The target is the DUF4911 domain-containing protein from Desulfonatronum.

Target sequence: MSESNTGRGPRWSSRIYLRVDPGDIAVMKFFLEACDNLAFLSTISPHTAVARLVFAPDQEIEVRRFLHAVALETPWTEVWSCRGNEP

Starting nanobody, numbered sequentially along the chain: QVQLVESGGGLVQAGGSLRLSCAASGSFSSRSVMGWYRQAPGKERELVAAIVYGIFTRYADSVKGRFTISRDNAKNTVYLQMNSLKPEDTAVYYCNFVDFYREGGRRIRDDYWGKGTPVTVSS

In silico complex, binder last:
Amino acid sequence: MSESNTGRGPRWSSRIYLRVDPGDIAVMKFFLEACDNLAFLSTISPHTAVARLVFAPDQEIEVRRFLHAVALETPWTEVWSCRGNEP
Amino acid sequence: QVQLVESGGGLVQAGGSLRLSCAASGSFSSRSVMGWYRQAPGKERELVAAIVYGIFTRYADSVKGRFTISRDNAKNTVYLQMNSLKPEDTAVYYCNFVDFYREGGRRIRDDYWGKGTPVTVSS
């Protein structure tokens, strides 16, 4: 039940799209799970090696810190991103 | 290649505190995942706390607010500060380190475990 629909349409998560070697996806998922499931990682296109991180908009700073921290272990390149609806 | 030595366990009354230490030696990086698991008699080993790259932490719901994991990267040592202990916390506590490396183009996961340190919390 919604108390108000003004400015409260469907909630959209933030997303970051990454190019990540397919062999590193499981490793990055393990790290995300160890970080209290900070974001959800899934493969979007196997033939283009693109994966997507989905997370709550207020977690973006922590997600970006995570990506910086894991870069040597699971190298990645950001393809593009979009910000979700913040509360 | 990684050796883990736990210390700090023992017998304590409910409401008390203990601090577990786990010193890691051998070749591993600050990028590793370290954590604490526990196993009570007749139960499966469960995660208590994990720390990733010395920055990100995760706790089991049953210990949140009571236990704190920390890591000293210079000493390659992980700590578990356990406060407000309950009889339900009685278990053998194991230090864990997870290392990912490449061998012949493959990603290999190695889990390293300490011998365990018993913790008994009396009521």
């Amino acid at each position: 039940m919604s108390e108000s629909n003004t400015g409260r349409g469907p909630r959209w998560s933030s997303r970051i799209y990454l190019r990540v070697d397919p062999g590193d996806i499981a490793v990055m998922k393990f790290f995300l799970e160890a970080c209290d499931n900070l974001a959800f990682l899934s493969t979007i296109s196997p033939h283009t090696a693109v994966a997507r991180l989905v997370f709550a908009p207020d977690q973006e700073i922590e997600v970006r810190r995570f990506l910086h921290a894991v870069a040597l272990e699971t190298p990645w390149t950001e393809v593009w991103s979009c910000r979700g609806n913040e509360p | 290649q990684v050796q883990l030595v736990e210390s700090g366990g023992g017998l304590v009354q409910a409401g008390g505190s203990l601090r577990l230490s786990c010193a890691a030696s051998g070749s591993f990086s600050s990028r590793s995942v370290m954590g604490w698991y526990r196993q009570a008699p007749g139960k499966e080993r469960e995660l208590v706390a994990a720390i990733v790259y010395g920055i990100f932490t995760r706790y089991a719901d049953s210990v949140k607010g009571r236990f704190t994991i920390s890591r000293d990267n210079a000493k390659n040592t992980v700590y578990l500060q356990m406060n407000s202990l309950k009889p339900e916390d009685t278990a053998v506590y194991y230090c864990n380190f997870v290392d990912f490396y490449r061998e012949g183009g493959r990603r290999i996961r190695d889990d390293y475990w300490g011998k365990g340190t018993p913790v008994t919390v009396s009521s």

All structures and outcomes here come from computer predictions, so real binding may differ.

Trial 1: What happens with F56I/R102S/R107Y/R109K, spanning the nanobody's CDR2 and CDR3?

Result: The variant ranks worse. In the parent sequence, Phe56 rests against target Cys35, Arg65 and Phe66, Arg102 and Arg107 pair with the target's acidic Asp24, and Arg109 lies on target Phe30. The variant cannot be placed reliably, so its contacts are unknown and no single change can be blamed.

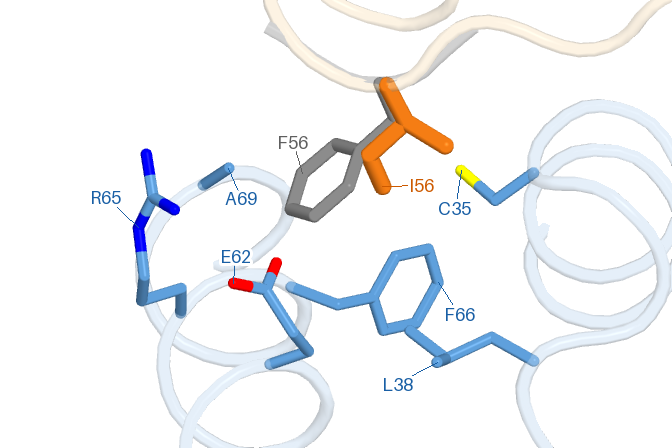
F56I near target Cys35, Arg65 and Phe66, with the variant overlaid on the earlier pose, the old side chain gray, the new one orange and target residues blue. Only one of the repeated predictions is pictured each time, with dashes for its possible hydrogen bonds; only those that persist from model to model count as bonds in the text.

Trial 2: How does R58Y/R107I, in CDR2 and CDR3, compare?

Result: It comes out behind in the prediction, again with an uncertain pose. The parent's Arg58 hydrogen-bonds to the backbone of target Glu33. Its Arg107 forms salt bridges with target Asp24 and Glu73, which an uncharged isoleucine cannot reproduce.

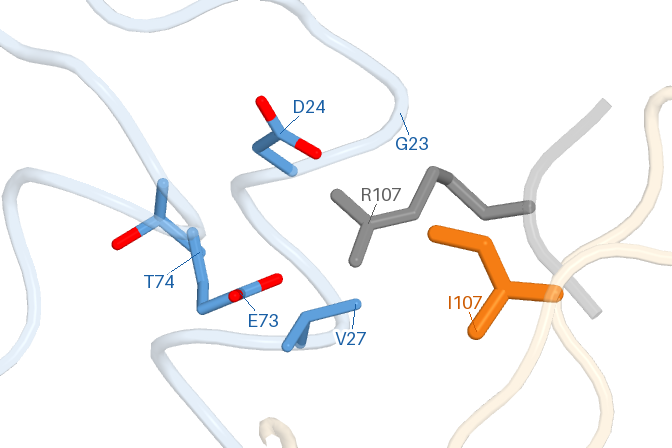
R107I near target Asp24, Val27 and Glu73.

Trial 3: What does Y53A/I55T do in CDR2?

Result: The ranking is about level, and the parent sequence stays. Tyr53 covers target Phe31, Ala69 and Val70, while the small alanine reaches only Val70. Position 55 only grazes the target either way. Binder Val52 and Phe56 pick up contacts, perhaps compensating, though Arg58 loses its hydrogen bond.

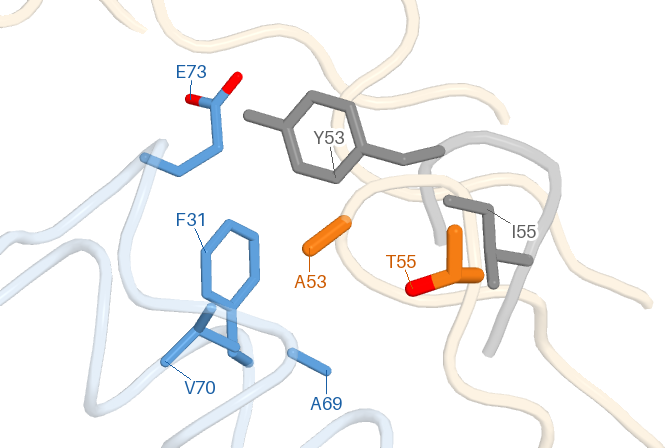
Y53A/I55T near target Phe31, Ala69 and Val70, with the old binder overlaid on the new pose.

Trial 4: What if I55T is paired with Y101T in CDR3?

Result: Predicted affinity rises, and both changes are kept. Ile55 only brushes target Arg65, Thr55 makes no lasting contact, and position 101 makes none before or after. The contacts do not explain the gain.

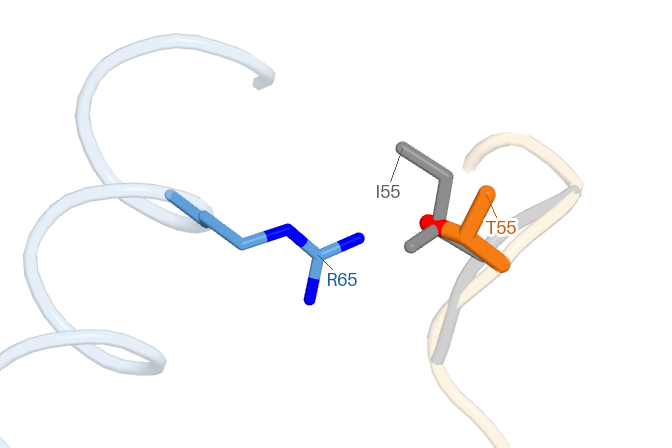
I55T beside target Arg65.

Trial 5: How does Y53I fare on its own in CDR2?

Result: It ranks better and becomes the parent sequence. Isoleucine retains the tyrosine's contacts with target Phe31, Ala69 and Val70 and adds Phe66, although binder Arg58 loses some packing. A compact, branched side chain probably fits this hydrophobic patch more snugly than a flat ring with a polar tip.

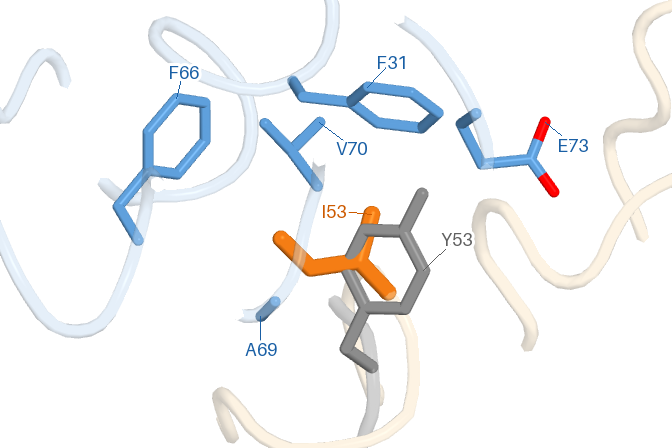
Y53I among target Phe31, Phe66, Ala69 and Val70.

Trial 6: What comes of S32G/M34L in CDR1?

Result: The variant is predicted to bind more tightly, and the pair carries forward. Ser32 sits against target Phe31, which glycine hardly reaches, and neither residue at binder position 34 steadily touches the target. Binder Arg58 regains packing on target Asp36. The benefit may lie in how the loop settles, but the contacts leave this open.

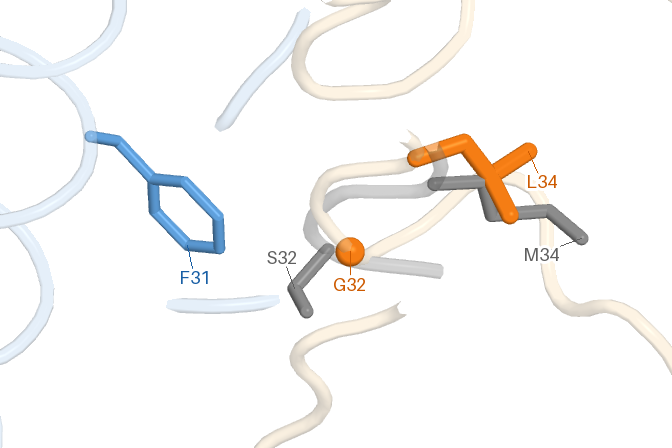
S32G/M34L with target Phe31.

Trial 7: What about V33L, also in CDR1?

Result: The prediction is essentially unchanged, so valine stays. Val33 touches target Phe30 and Phe31, whereas leucine keeps only Phe30. This position appears to tolerate some variety in hydrophobic shape.

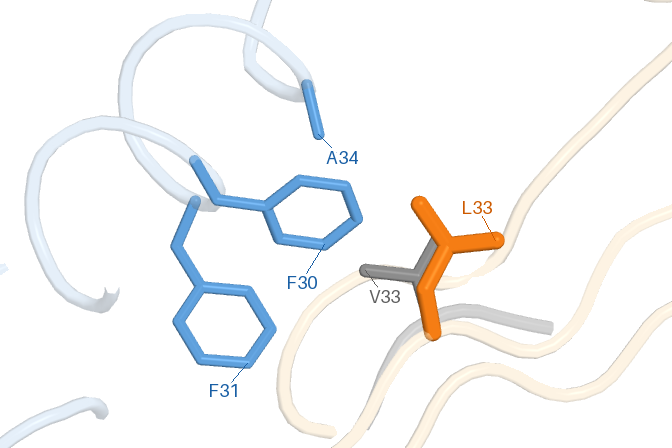
V33L near target Phe30, Phe31 and Ala34.

Trial 8: Where does R58Y/R107A, in CDR2 and CDR3, leave the design?

Result: Predicted affinity falls sharply. Tyr58 lies against target Cys35 and Asp36, but gives up the arginine's salt bridge to Asp36 and hydrogen bond to the Glu33 backbone. Ala107 still touches target Val27, but loses the bridges to Asp24 and Glu73 and the hydrogen bond to the Glu73 backbone. Packing seems a poor substitute for charge pairing here, though the two changes cannot be separated.

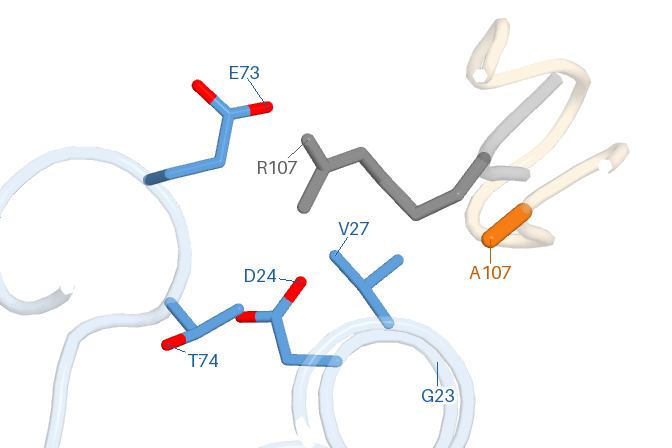
R107A near target Asp24, Val27 and Glu73.

Trial 9: What is the effect of R58W in CDR2 with V98I in CDR3?

Result: The design ranks far worse. Trp58 packs against target Cys35 and Asp36 and hydrogen-bonds to the Cys35 backbone, replacing the arginine's links to Glu33 and Asp36. Ile98 touches target Phe30 just as valine does. Binder Arg31 also loses its salt bridge with target Glu73, suggesting a disturbance that reaches beyond the changed sites.

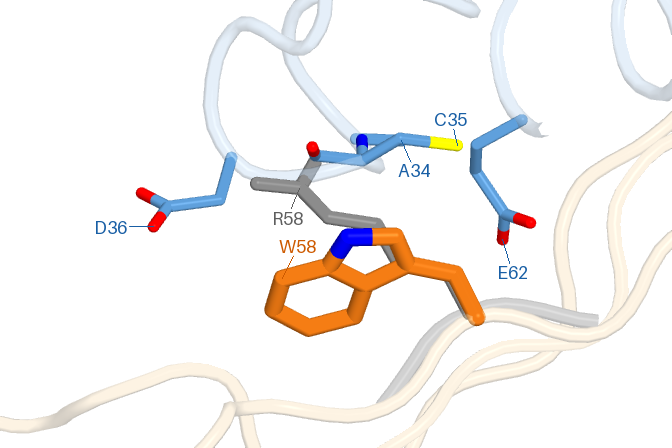
R58W near target Ala34, Cys35 and Asp36, with the old binder overlaid on the new pose.

Trial 10: How does the prediction respond to F56Y/R109L, in CDR2 and CDR3?

Result: The variant comes out far behind, with no dependable pose. Tyrosine adds a hydroxyl to the ring that meets target Cys35, Arg65 and Phe66. Leucine replaces the long, charged side chain lying on target Phe30. Either could be responsible.

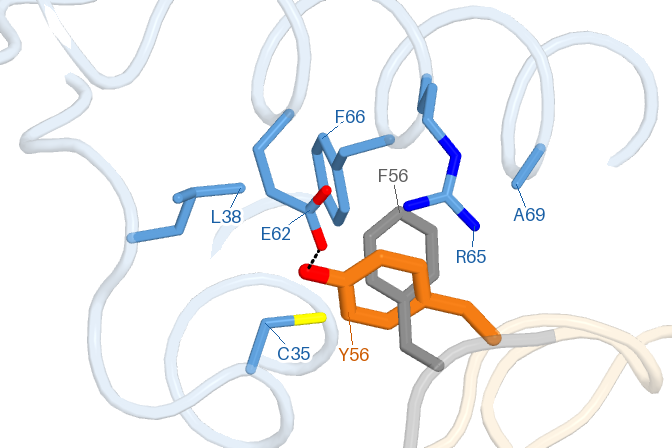
F56Y near target Cys35, Arg65 and Phe66.

Trial 11: What happens when CDR3 takes R107F/R109Y?

Result: Binding is predicted to be much weaker. Phe107 keeps the contact with target Val27 but none of the polar links to Asp24 and Glu73, and Tyr109 no longer holds on to target Phe30. Arginine offers both a stalk for packing and a charged tip, and these rings appear unable to replace that combination.

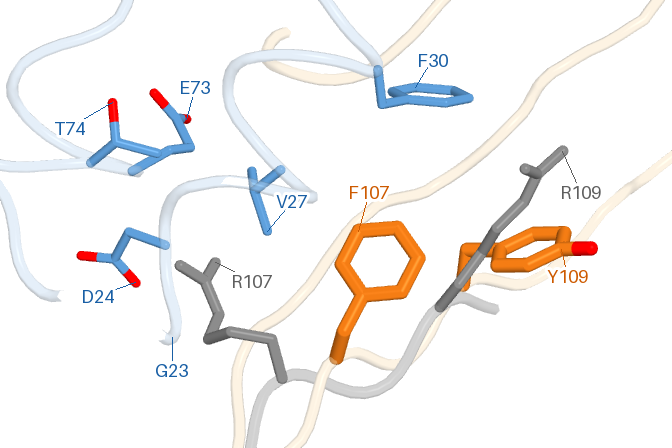
R107F/R109Y near target Asp24, Val27, Phe30 and Glu73.

Trial 12: How does R31S in CDR1 fare together with F100M in CDR3?

Result: The pair ranks much worse. Binder Arg31 packs on target Leu72 and Glu73 and forms a salt bridge with the latter, while serine merely touches Glu73. Phe100 spans target Val27, Phe30 and Phe31, but methionine misses Phe31. The lost charge and the lost aromatic packing may both matter.

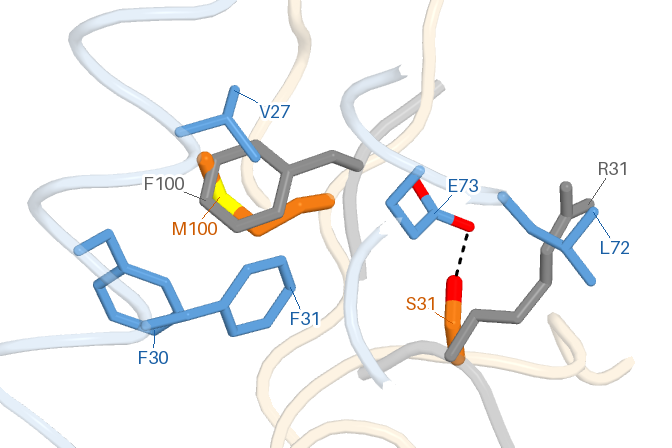
R31S/F100M near target Val27, Phe30, Phe31, Leu72 and Glu73.

Trial 13: What does S30N/V33M/E103V/D110H do across CDR1 and CDR3?

Result: It comes out ahead in the prediction and is the new parent sequence. Met33 keeps the contact with target Phe30 and trades Phe31 for Ala34. The other changed positions make no steady contact before or after. Binder Arg102 gains a salt bridge with target Asp21, while Arg58 loses its bridge with Asp36. Removing negative charge from CDR3 may suit the acidic surface nearby, but no change is tested alone.

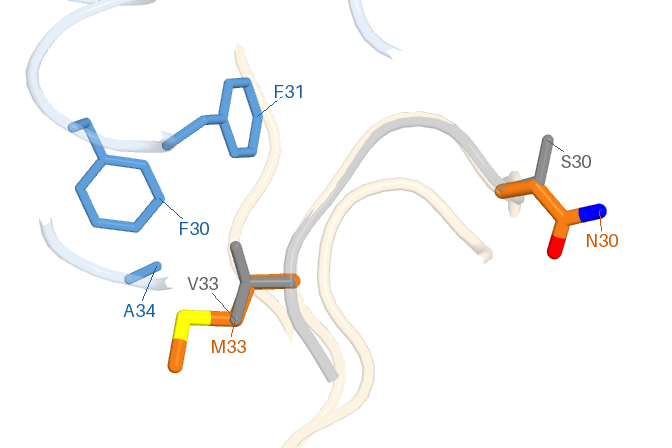
V33M/S30N with target Phe30, Phe31 and Ala34.

Trial 14: What follows from T57I in CDR2 and R106E in CDR3?

Result: The variant ranks about the same and is not kept. Neither position has a stable contact with the target, before or after. Binder Arg102 loses its bridge to target Asp21, so that link may not be essential.

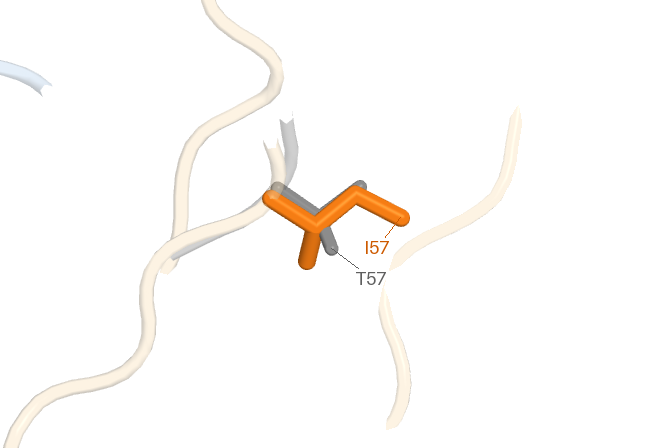
T57I, with no target residue close enough to draw.

Trial 15: How does R102Y/R109V in CDR3 turn out?

Result: Predicted affinity drops steeply, and the pose is too uncertain to read. Tyrosine cannot form the salt bridges Arg102 makes with target Asp21 and Asp24. Valine is much shorter than the Arg109 that reaches target Phe30. Either loss could account for the fall.

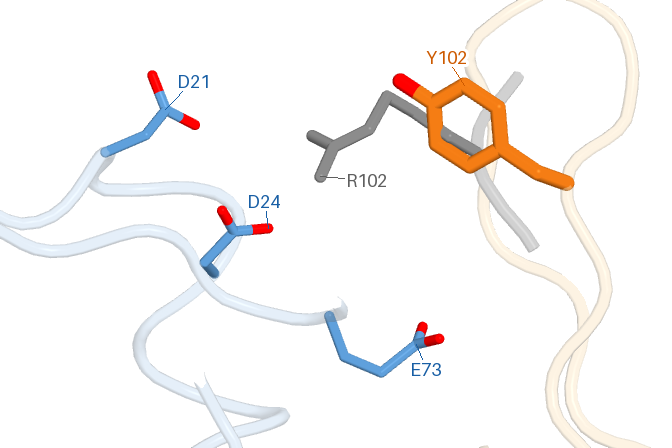
R102Y near target Asp21, Asp24 and Glu73.

Trial 16: What about I53Y in CDR2 with T101V in CDR3?

Result: This variant ranks far worse. Tyr53 gains a hydrogen bond to target Glu73 but gives up Phe66, and binder Arg31 slips off target Leu72. Position 101 still has no steady contact. The outcome fits the preference for isoleucine in trial 5, although T101V may contribute.

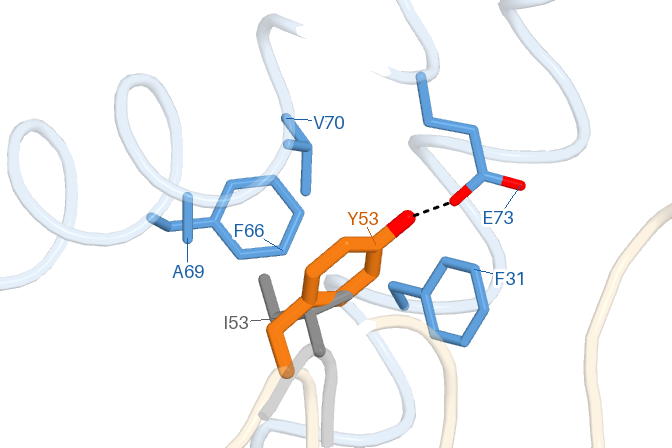
I53Y among target Phe31, Phe66, Ala69, Val70 and Glu73.

The best design comes from trial 13 and ranks far better than the start, with a confidently predicted interface. It carries S30N/S32G/V33M/M34L/Y53I/I55T/Y101T/E103V/D110H, and in this final model its Thr55 hydrogen-bonds to target Arg65.

Final sequence: QVQLVESGGGLVQAGGSLRLSCAASGSFSNRGMLGWYRQAPGKERELVAAIVIGTFTRYADSVKGRFTISRDNAKNTVYLQMNSLKPEDTAVYYCNFVDFTRVGGRRIRHDYWGKGTPVTVSS

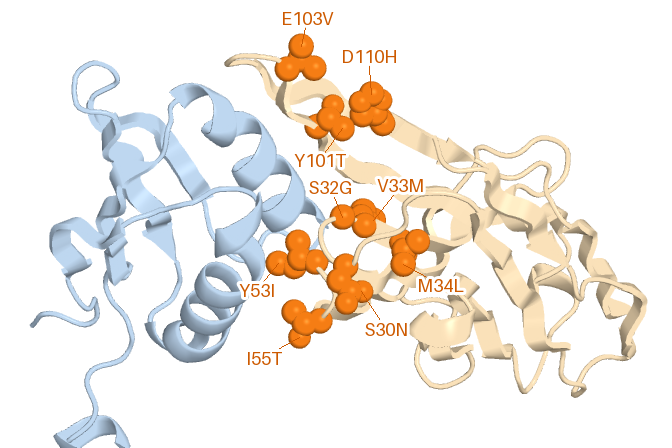
The whole final complex, with the target pale blue, the binder pale orange and side chains that differ from the start as orange spheres.

For this target, the predictions favor a hydrophobic center flanked by arginines. Binder Met33, Val52, Val98 and Phe100 cover the helical face formed by target Val27, Phe30, Phe31 and Ala34. Binder Ile53 and Phe56 extend that cover toward target Phe66, with Ala69 and Val70 under the isoleucine. Isoleucine over tyrosine at position 53 is the only gain traced to a single change, while position 33 accepts valine, leucine or methionine.

Around that center, the predictions favor keeping binder Arg102 and Arg107 against target Asp21, Asp24 and Glu73, Arg31 beside Leu72 and Glu73, Arg58 at the Glu33 backbone, and Arg109 on Phe30. They argue against swapping these arginines for small, aliphatic or aromatic residues, and against replacing Phe56 or Phe100. Every variant that does so ranks worse, though always with other changes alongside.